The target is a Pseudomonas acyl dehydratase: MPLIEIGQALPERQYSPGTVQLFLYNAAIWNAHRIHYDLAYARESEGHPALLVDGPLQGDWLTQLLYDWMADADELVAFEYSNRRAAYVGDVFTAKGEIQAVEGNCITLLLQLVNQQGQATTVGRATVRKA

The starting antibody Fv, numbered sequentially along each chain: VH: QVQLVQSGAEVKKPGASVKVSCKASGYTFTDFSMNWVRQAPRQGLEWMGMIKTYDGKTRYAQKFKDRVTMTRDTSTSTVYMELSSLRSEDTAVYYCARTESEDGDLDFDYWGQGTLVTVSS VL: DIVMTQTPLSLSVTPGQPASISCRSSESLLDKKGFDDLYWYLHKPGQPPQLLIYLNVANESGVPDRFSGSGSGTDFTLKISRVEAEDVGVYYCMQHKTSPITFGGGTKVEIK

Predicted complex (target, then binder):
Amino acid sequence: MPLIEIGQALPERQYSPGTVQLFLYNAAIWNAHRIHYDLAYARESEGHPALLVDGPLQGDWLTQLLYDWMADADELVAFEYSNRRAAYVGDVFTAKGEIQAVEGNCITLLLQLVNQQGQATTVGRATVRKA
Amino acid sequence: QVQLVQSGAEVKKPGASVKVSCKASGYTFTDFSMNWVRQAPRQGLEWMGMIKTYDGKTRYAQKFKDRVTMTRDTSTSTVYMELSSLRSEDTAVYYCARTESEDGDLDFDYWGQGTLVTVSS
Amino acid sequence: DIVMTQTPLSLSVTPGQPASISCRSSESLLDKKGFDDLYWYLHKPGQPPQLLIYLNVANESGVPDRFSGSGSGTDFTLKISRVEAEDVGVYYCMQHKTSPITFGGGTKVEIK
Repeated sequence: MPLIEIGQALPERQYSPGTVQLFLYNAAIWNAHRIHYDLAYARESEGHPALLVDGPLQGDWLTQLLYDWMADADELVAFEYSNRRAAYVGDVFTAKGEIQAVEGNCITLLLQLVNQQGQATTVGRATVRKA
Repeated sequence: QVQLVQSGAEVKKPGASVKVSCKASGYTFTDFSMNWVRQAPRQGLEWMGMIKTYDGKTRYAQKFKDRVTMTRDTSTSTVYMELSSLRSEDTAVYYCARTESEDGDLDFDYWGQGTLVTVSS
Repeated sequence: DIVMTQTPLSLSVTPGQPASISCRSSESLLDKKGFDDLYWYLHKPGQPPQLLIYLNVANESGVPDRFSGSGSGTDFTLKISRVEAEDVGVYYCMQHKTSPITFGGGTKVEIK
């Protein structure tokens, strides 16, 4: 049985979303907000330098990081996330995870999505029950 | 590389005004907001307000609302903080600090070097 | 305004020993998403303040893992598991749950 240690890092994942991926994602979740597809609107009306990556998509990326680490029999008991900084098309994001607490077979993880400057755009917290 | 360079130290008398500048370089000036934080010798760090460099809109702490004015000049990538009706308790080091323009969560990623303003009679 | 109260006002620590700094807010900092809007800064002499921990639980990039935050709601603790010479300075907690942003009064950490 592998040891689970507080401070242990999860294998990282990278994301570099393009406009096609964003279009398909927005269609799938019925999100028509113009900041995700209309660059002139994002720049001129809301003052963003580029199109924004959806908040929920960033949350989804953190869950992908979790499921890559989890064994098939493990159970995701809780997941929360908070978008803390704008994320833009054209940026490169790294999903990171760290074991924060171990209580019996329940693991609490801190998750972060960081941009190429190392600044977190989204923070997550998860509880996983190991089988 | 991101830099925030502030104007030099100032000595003022009570009742005067001071205007501190913060010149930004190494990034797109209008993509970020600028905050002002001061440190009085016995008070620690105190947030004074912020300005959105894109459109010049400001938000001030209530304590300073009637005495502080923040402005920016996009042609020189410079933010200004003017504090009027100075009192001895306004003696402090004044810092500019950068945040993401849109989010409501503030973590100051880059800071200026600080400007000492001394108010004495 | 949310009042932030730090204790102690100063610590004198032997190198290699742990240190613990308390921060208490006058109102809960817990947001709707289950995160505390609490931040820890280190202000070293002659330098601008440096972010150490955001949302009370996450170390900023490049901050050693000997720094950690704990607590929730109104009671928060910054722990340094082994104080090193470079850790000298004044530590501040900060909240941004509500405007205006407010800081704790600071805790000075010195080496014995």

Every structure and outcome here is a computed prediction, not a lab measurement.

## Mutant 1

The predicted verdict on H:Asp109Ser, L:Lys33Leu and L:Tyr54Ser together is much weaker binding than the starting design, our baseline. (H: and L: mark the binder's heavy and light chains; target residues have no prefix.)

In the baseline, H:Asp109 hydrogen-bonds to Gln119, L:Lys33 rests against Ser82, and the framework residue L:Tyr54 hydrogen-bonds to Gln112 while touching Ala120 and Val123. The mutant cannot be placed reliably on the target, and no single substitution can take the blame.

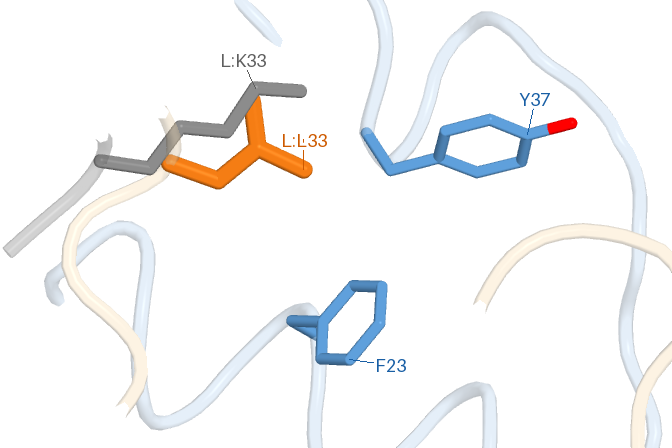
L:Lys33Leu with the old binder laid onto the new pose, showing the old side chain in gray, the new in orange, and target residues Phe23 and Tyr37 in blue. Only one of the repeated predictions is pictured each time, with dashes for its possible hydrogen bonds; the text counts only contacts that most of the models share.

## Mutant 2

In this model, H:Asp103Gln, L:Phe35Ala and L:Ala58His appear to leave the antibody far worse at binding. H:Asp103 has no stable partner, and L:Ala58 only grazes Leu110 and Gln112. L:Phe35 in CDR-L1, however, lies across the target's strands at Glu80 to Ser82 and Val123 to Arg125. Losing its ring is a plausible cause, though not one isolated here.

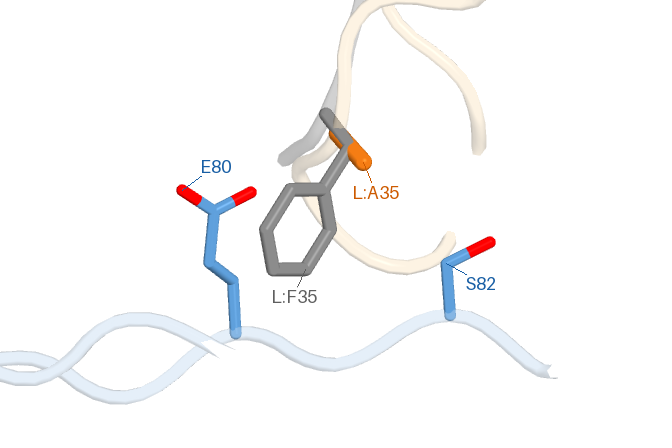
L:Phe35Ala near Glu80 and Ser82, with the old binder overlaid on the new pose.

## Mutant 3

With H:Asp105Thr, H:Asp107Tyr and L:Val57Ser, the antibody is expected to bind less tightly than the baseline. In CDR-H3, H:Asp105 leans on Arg84 and H:Asp107 forms a salt bridge with Arg85, while L:Val57 hardly reaches the target. Removing negative charge beside arginines may hurt, but the new pose is uncertain.

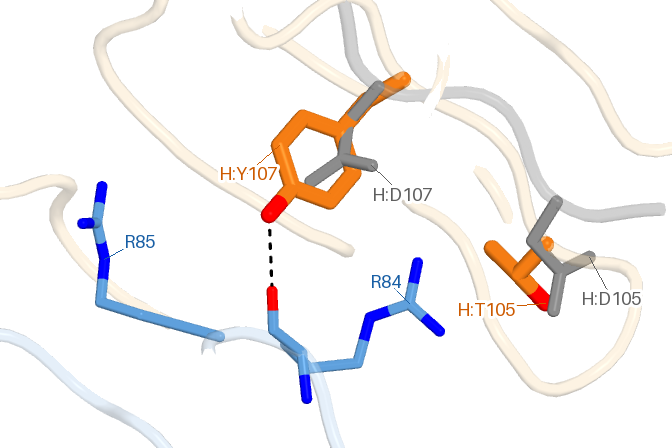
H:Asp105Thr and H:Asp107Tyr near Arg84 and Arg85, with the old binder overlaid on the new pose.

## Mutant 4

For L:Tyr54Arg, the predicted call is reduced binding. Tyrosine offers a hydrogen bond to Gln112 and a flat ring to Ala120 and Val123. Flexible, charged arginine probably suits that partly nonpolar patch less well, although its own contacts are unresolved.

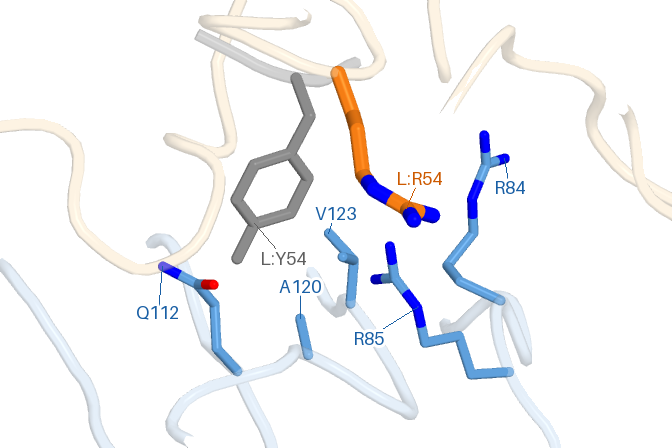
L:Tyr54Arg with Arg84, Arg85, Gln112, Ala120 and Val123.

## Mutant 5

Make the substitution L:Phe35Met, and recognition of the target is predicted to deteriorate. No dependable pose emerges. Methionine is still hydrophobic, which suggests that the surface around Ser82 and Gly124 needs the shape of phenylalanine as well as its greasiness.

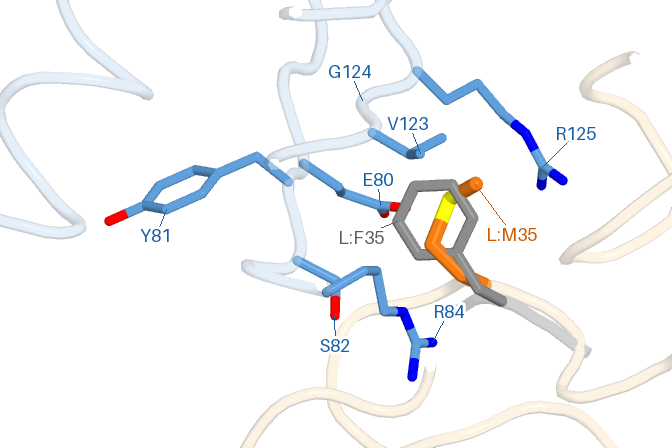
L:Phe35Met with target residues including Ser82, Val123 and Gly124.

## Mutant 6

The computed verdict on L:Lys33Ile is weaker binding. This CDR-L1 lysine lies against Ser82. Shorter, branched isoleucine may lack the reach or charge to suit that polar spot, but the mutant's placement is too doubtful to tell.

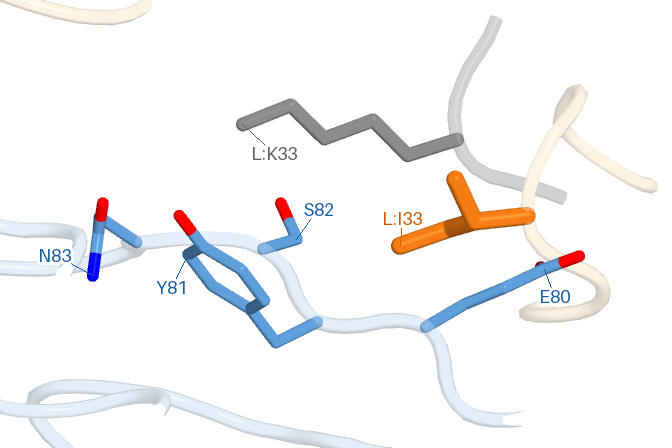
L:Lys33Ile beside Glu80, Tyr81, Ser82 and Asn83.

## Mutant 7

As modelled, H:Tyr54Gln, L:Asp37His and L:Tyr54Asn make a poorer binder. H:Tyr54 in CDR-H2 hydrogen-bonds to the Arg43 backbone and touches Gly47, L:Tyr54 covers Ala120 and Val123, and L:Asp37 makes no lasting contact. Amides can hydrogen-bond but offer less packing surface than rings. That may explain the loss, though there is no reliable pose to check.

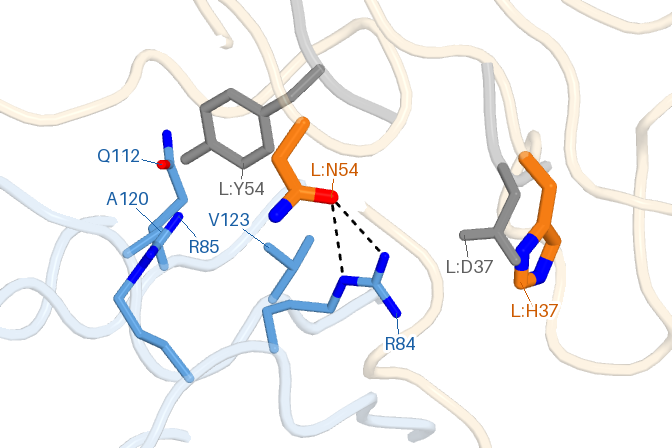
L:Tyr54Asn and L:Asp37His with Arg84, Arg85, Gln112, Ala120 and Val123.

## Mutant 8

The L:Phe35Leu mutant is expected to bind far less tightly than the baseline. Its contacts are uncertain, but branched leucine presumably cannot spread across the strands as a flat ring does. Like methionine, it suggests that hydrophobicity alone is not enough.

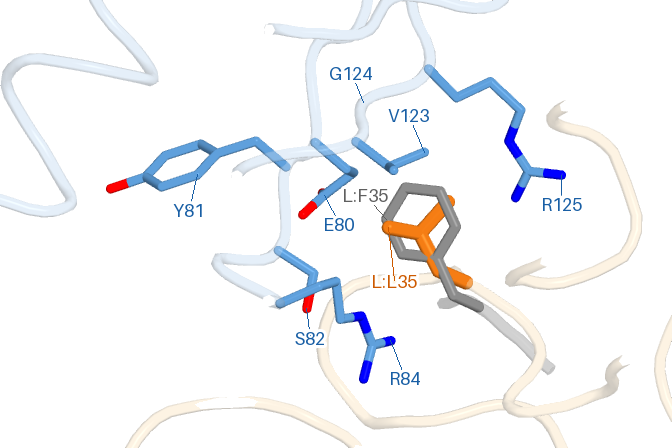
L:Phe35Leu with target residues including Tyr81, Ser82 and Val123.

## Mutant 9

For H:Asp107Thr, the prediction is a drop in binding. Neutral threonine cannot keep the aspartate's salt bridge to Arg85. The new pose is unclear, but this lone substitution supports the idea that Arg85 favors an acidic partner.

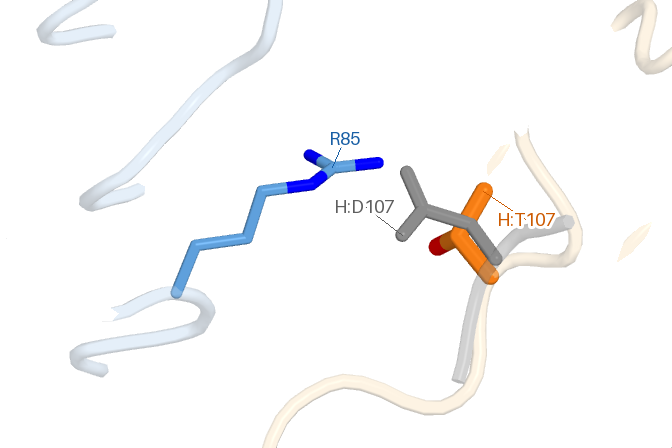
H:Asp107Thr beside Arg85.

## Mutant 10

With L:Phe35Tyr in place, predicted recognition deteriorates sharply. Tyrosine keeps the ring and adds only a hydroxyl. There may be no room for that group against the strands, or burying it may cost too much; the modelled placement is too unsure to decide.

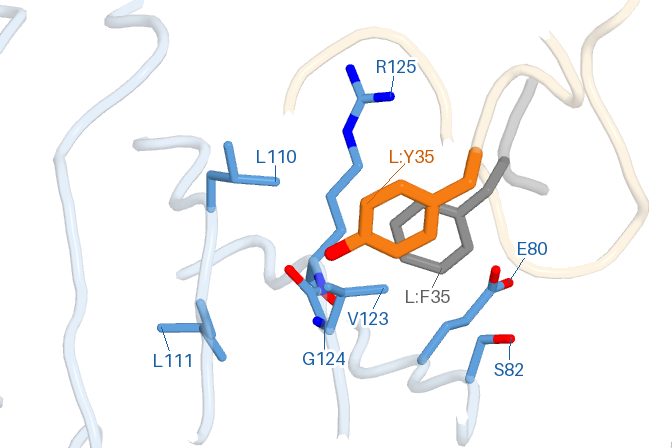
L:Phe35Tyr with target residues including Leu110, Leu111 and Gly124.

## Mutant 11

The predicted verdict on L:Gly34Asp, L:Phe35Tyr and L:Ala58Gln is greatly weakened binding. The backbone of L:Gly34 hydrogen-bonds to Arg125, and adding a side chain could distort that part of the loop. But the tyrosine is already very costly alone, and without a trustworthy pose the other substitutions cannot be judged. The starting design remains the baseline.

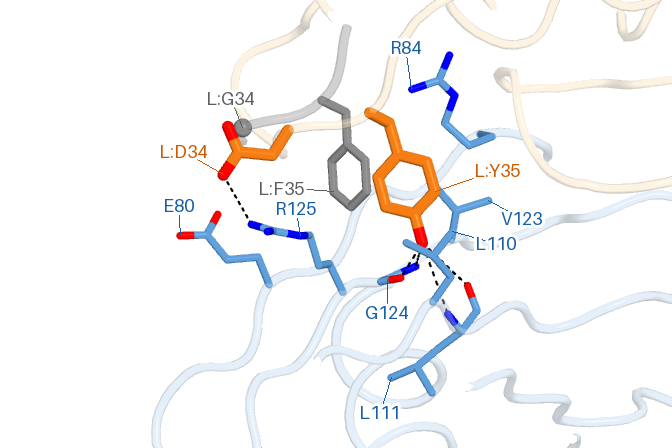
L:Phe35Tyr and L:Gly34Asp with target residues including Glu80, Val123 and Arg125.

## Mutant 12

In this model, H:Asp31Leu, H:Glu102Val and L:Ala58Met appear to leave the antibody far better at binding. This mutant becomes the baseline.

In CDR-H1, H:Leu31 sits against His48, where the aspartate touched Pro49. In CDR-H3, H:Glu102 hydrogen-bonds to His48 but lies close to the like-charged Glu46. Valine gives up both the bond and the likely repulsion, only brushing His48 and Asn83. In CDR-L2, L:Met58 reaches Gln112 and Val123, where alanine scarcely met the surface.

Elsewhere, H:Thr28 gains contact with Gly47, H:Asp105 loses its packing against Arg84, and L:Phe35 lets go of Glu80 and Tyr81. Charge relief and added nonpolar packing could both contribute, but their shares cannot be separated.

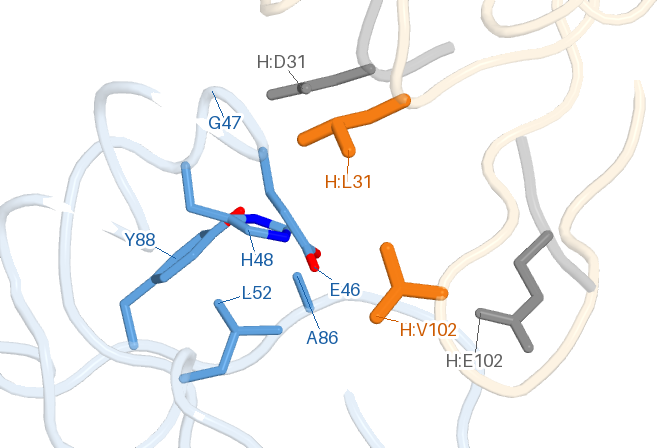
H:Asp31Leu and H:Glu102Val near Glu46, Gly47 and His48, with the old binder overlaid on the new pose.

## Mutant 13

With H:Tyr54Lys, the antibody is expected to bind more tightly than the baseline. The tyrosine no longer has a steady partner in this background, whereas lysine forms a salt bridge with Glu46, on a target helix. That pairing plausibly helps, as may the added contacts of L:Lys33 with Glu80 and L:Leu55 with Val123. The lysine is carried forward.

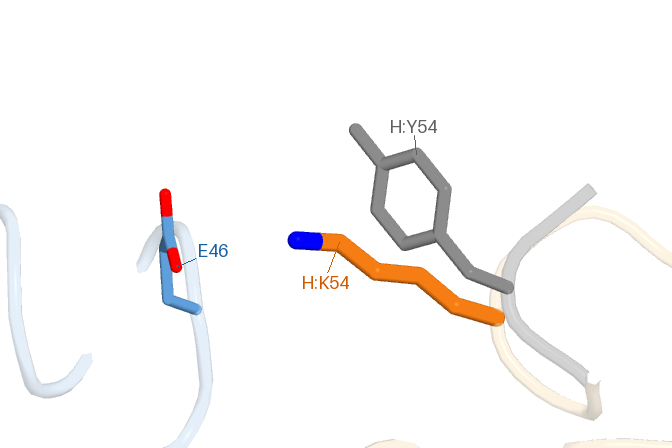
H:Tyr54Lys beside Glu46.

## Mutant 14

The predicted call on H:Leu106Pro is reduced binding, so leucine stays. This CDR-H3 leucine lies against Arg85, while proline makes no stable contact. Proline also constrains the backbone, which might explain why losses spread to the light chain: L:Phe35 parts from Ser82, L:Met58 from Gln112, and L:Ser61 from Gln119.

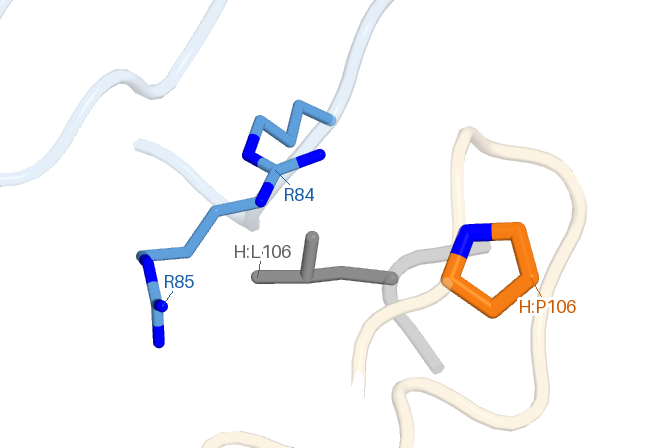
H:Leu106Pro beside Arg84 and Arg85.

## Mutant 15

Introduce L:Met58Phe, and recognition is predicted to improve. Both side chains touch Leu110, Gln112 and Val123, so the rigid ring may simply fit that strand surface more snugly. H:Gly104 also gains a backbone-to-backbone hydrogen bond with Asn83, and L:Tyr54 settles against Val123. The gain comes despite losing the H:Lys54 salt bridge to Glu46 and the L:Leu55 contact with Val123. Phenylalanine joins the baseline.

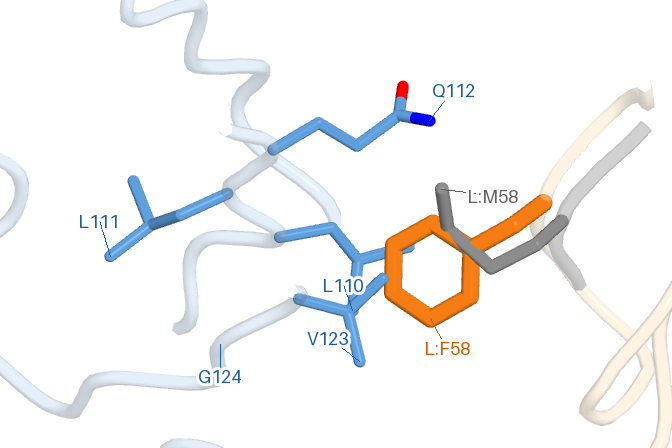
L:Met58Phe with Leu110, Leu111, Gln112, Val123 and Gly124.

## Mutant 16

The computed verdict on L:Asn56Ser is essentially unchanged binding, and the baseline keeps its asparagine. Neither side chain holds on to the target from this CDR-L2 position. L:Asp31 and L:Asp37 gain salt bridges to Arg84, while L:Lys33 loses its contacts with Glu80 and the Tyr81 backbone, and these shifts may cancel.

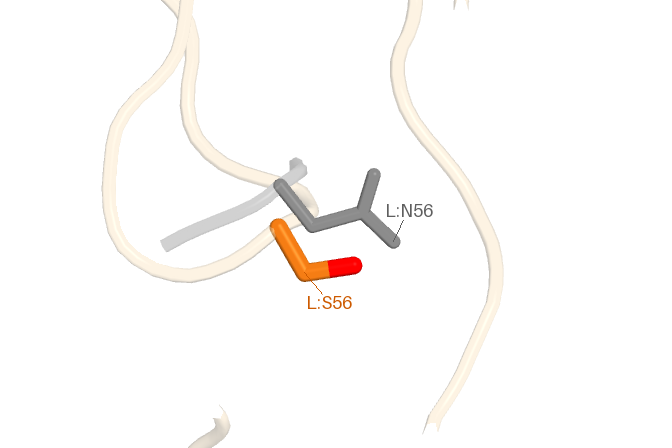
L:Asn56Ser, with no target residue near enough to draw.

## What this target wants

The best design carries H:Asp31Leu, H:Tyr54Lys, H:Glu102Val and L:Ala58Phe, and is predicted to bind far better than the start: VH: QVQLVQSGAEVKKPGASVKVSCKASGYTFTLFSMNWVRQAPRQGLEWMGMIKTKDGKTRYAQKFKDRVTMTRDTSTSTVYMELSSLRSEDTAVYYCARTESVDGDLDFDYWGQGTLVTVSS VL: DIVMTQTPLSLSVTPGQPASISCRSSESLLDKKGFDDLYWYLHKPGQPPQLLIYLNVFNESGVPDRFSGSGSGTDFTLKISRVEAEDVGVYYCMQHKTSPITFGGGTKVEIK

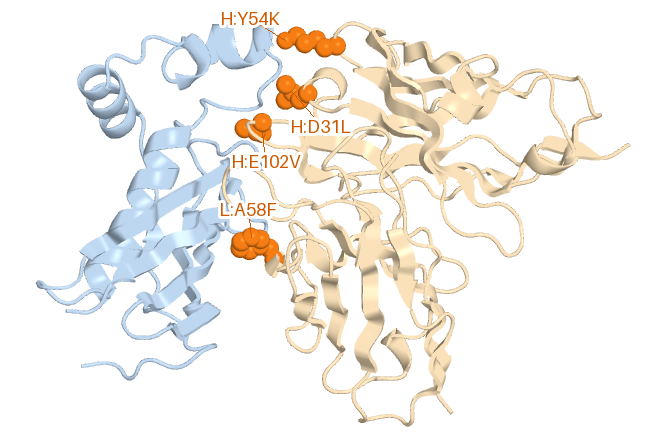
The whole final complex, with the target pale blue, the binder pale orange, and side chains that differ from the start as orange spheres.

The predictions favor aromatic rings against the target's strands. L:Phe35 covers Ser82 and Val123 to Arg125, and methionine, leucine and even tyrosine all fall short there. L:Phe58 outdoes methionine over Leu110, Gln112 and Val123. Nearby, L:Tyr54 is preferred to arginine and L:Lys33 to isoleucine, while L:Gly34 bonds to Arg125 through its backbone.

Around Arg85, they favor acidic partners backed by nonpolar packing. H:Asp107 supplies the salt bridge at the start, and H:Asp109 and L:Glu60 do so in the final complex, with H:Val102 and H:Leu106 resting against the arginine. The CDR-H3 backbone pairs with Asn83, and proline in place of H:Leu106 is best avoided.

Near Glu46 to His48, acids seem less welcome. H:Leu31 and H:Val102 are favored as part of a group with L:Met58, so their individual worth is unknown. H:Lys54 improves predicted binding as a single substitution, although its salt bridge does not persist in the final model.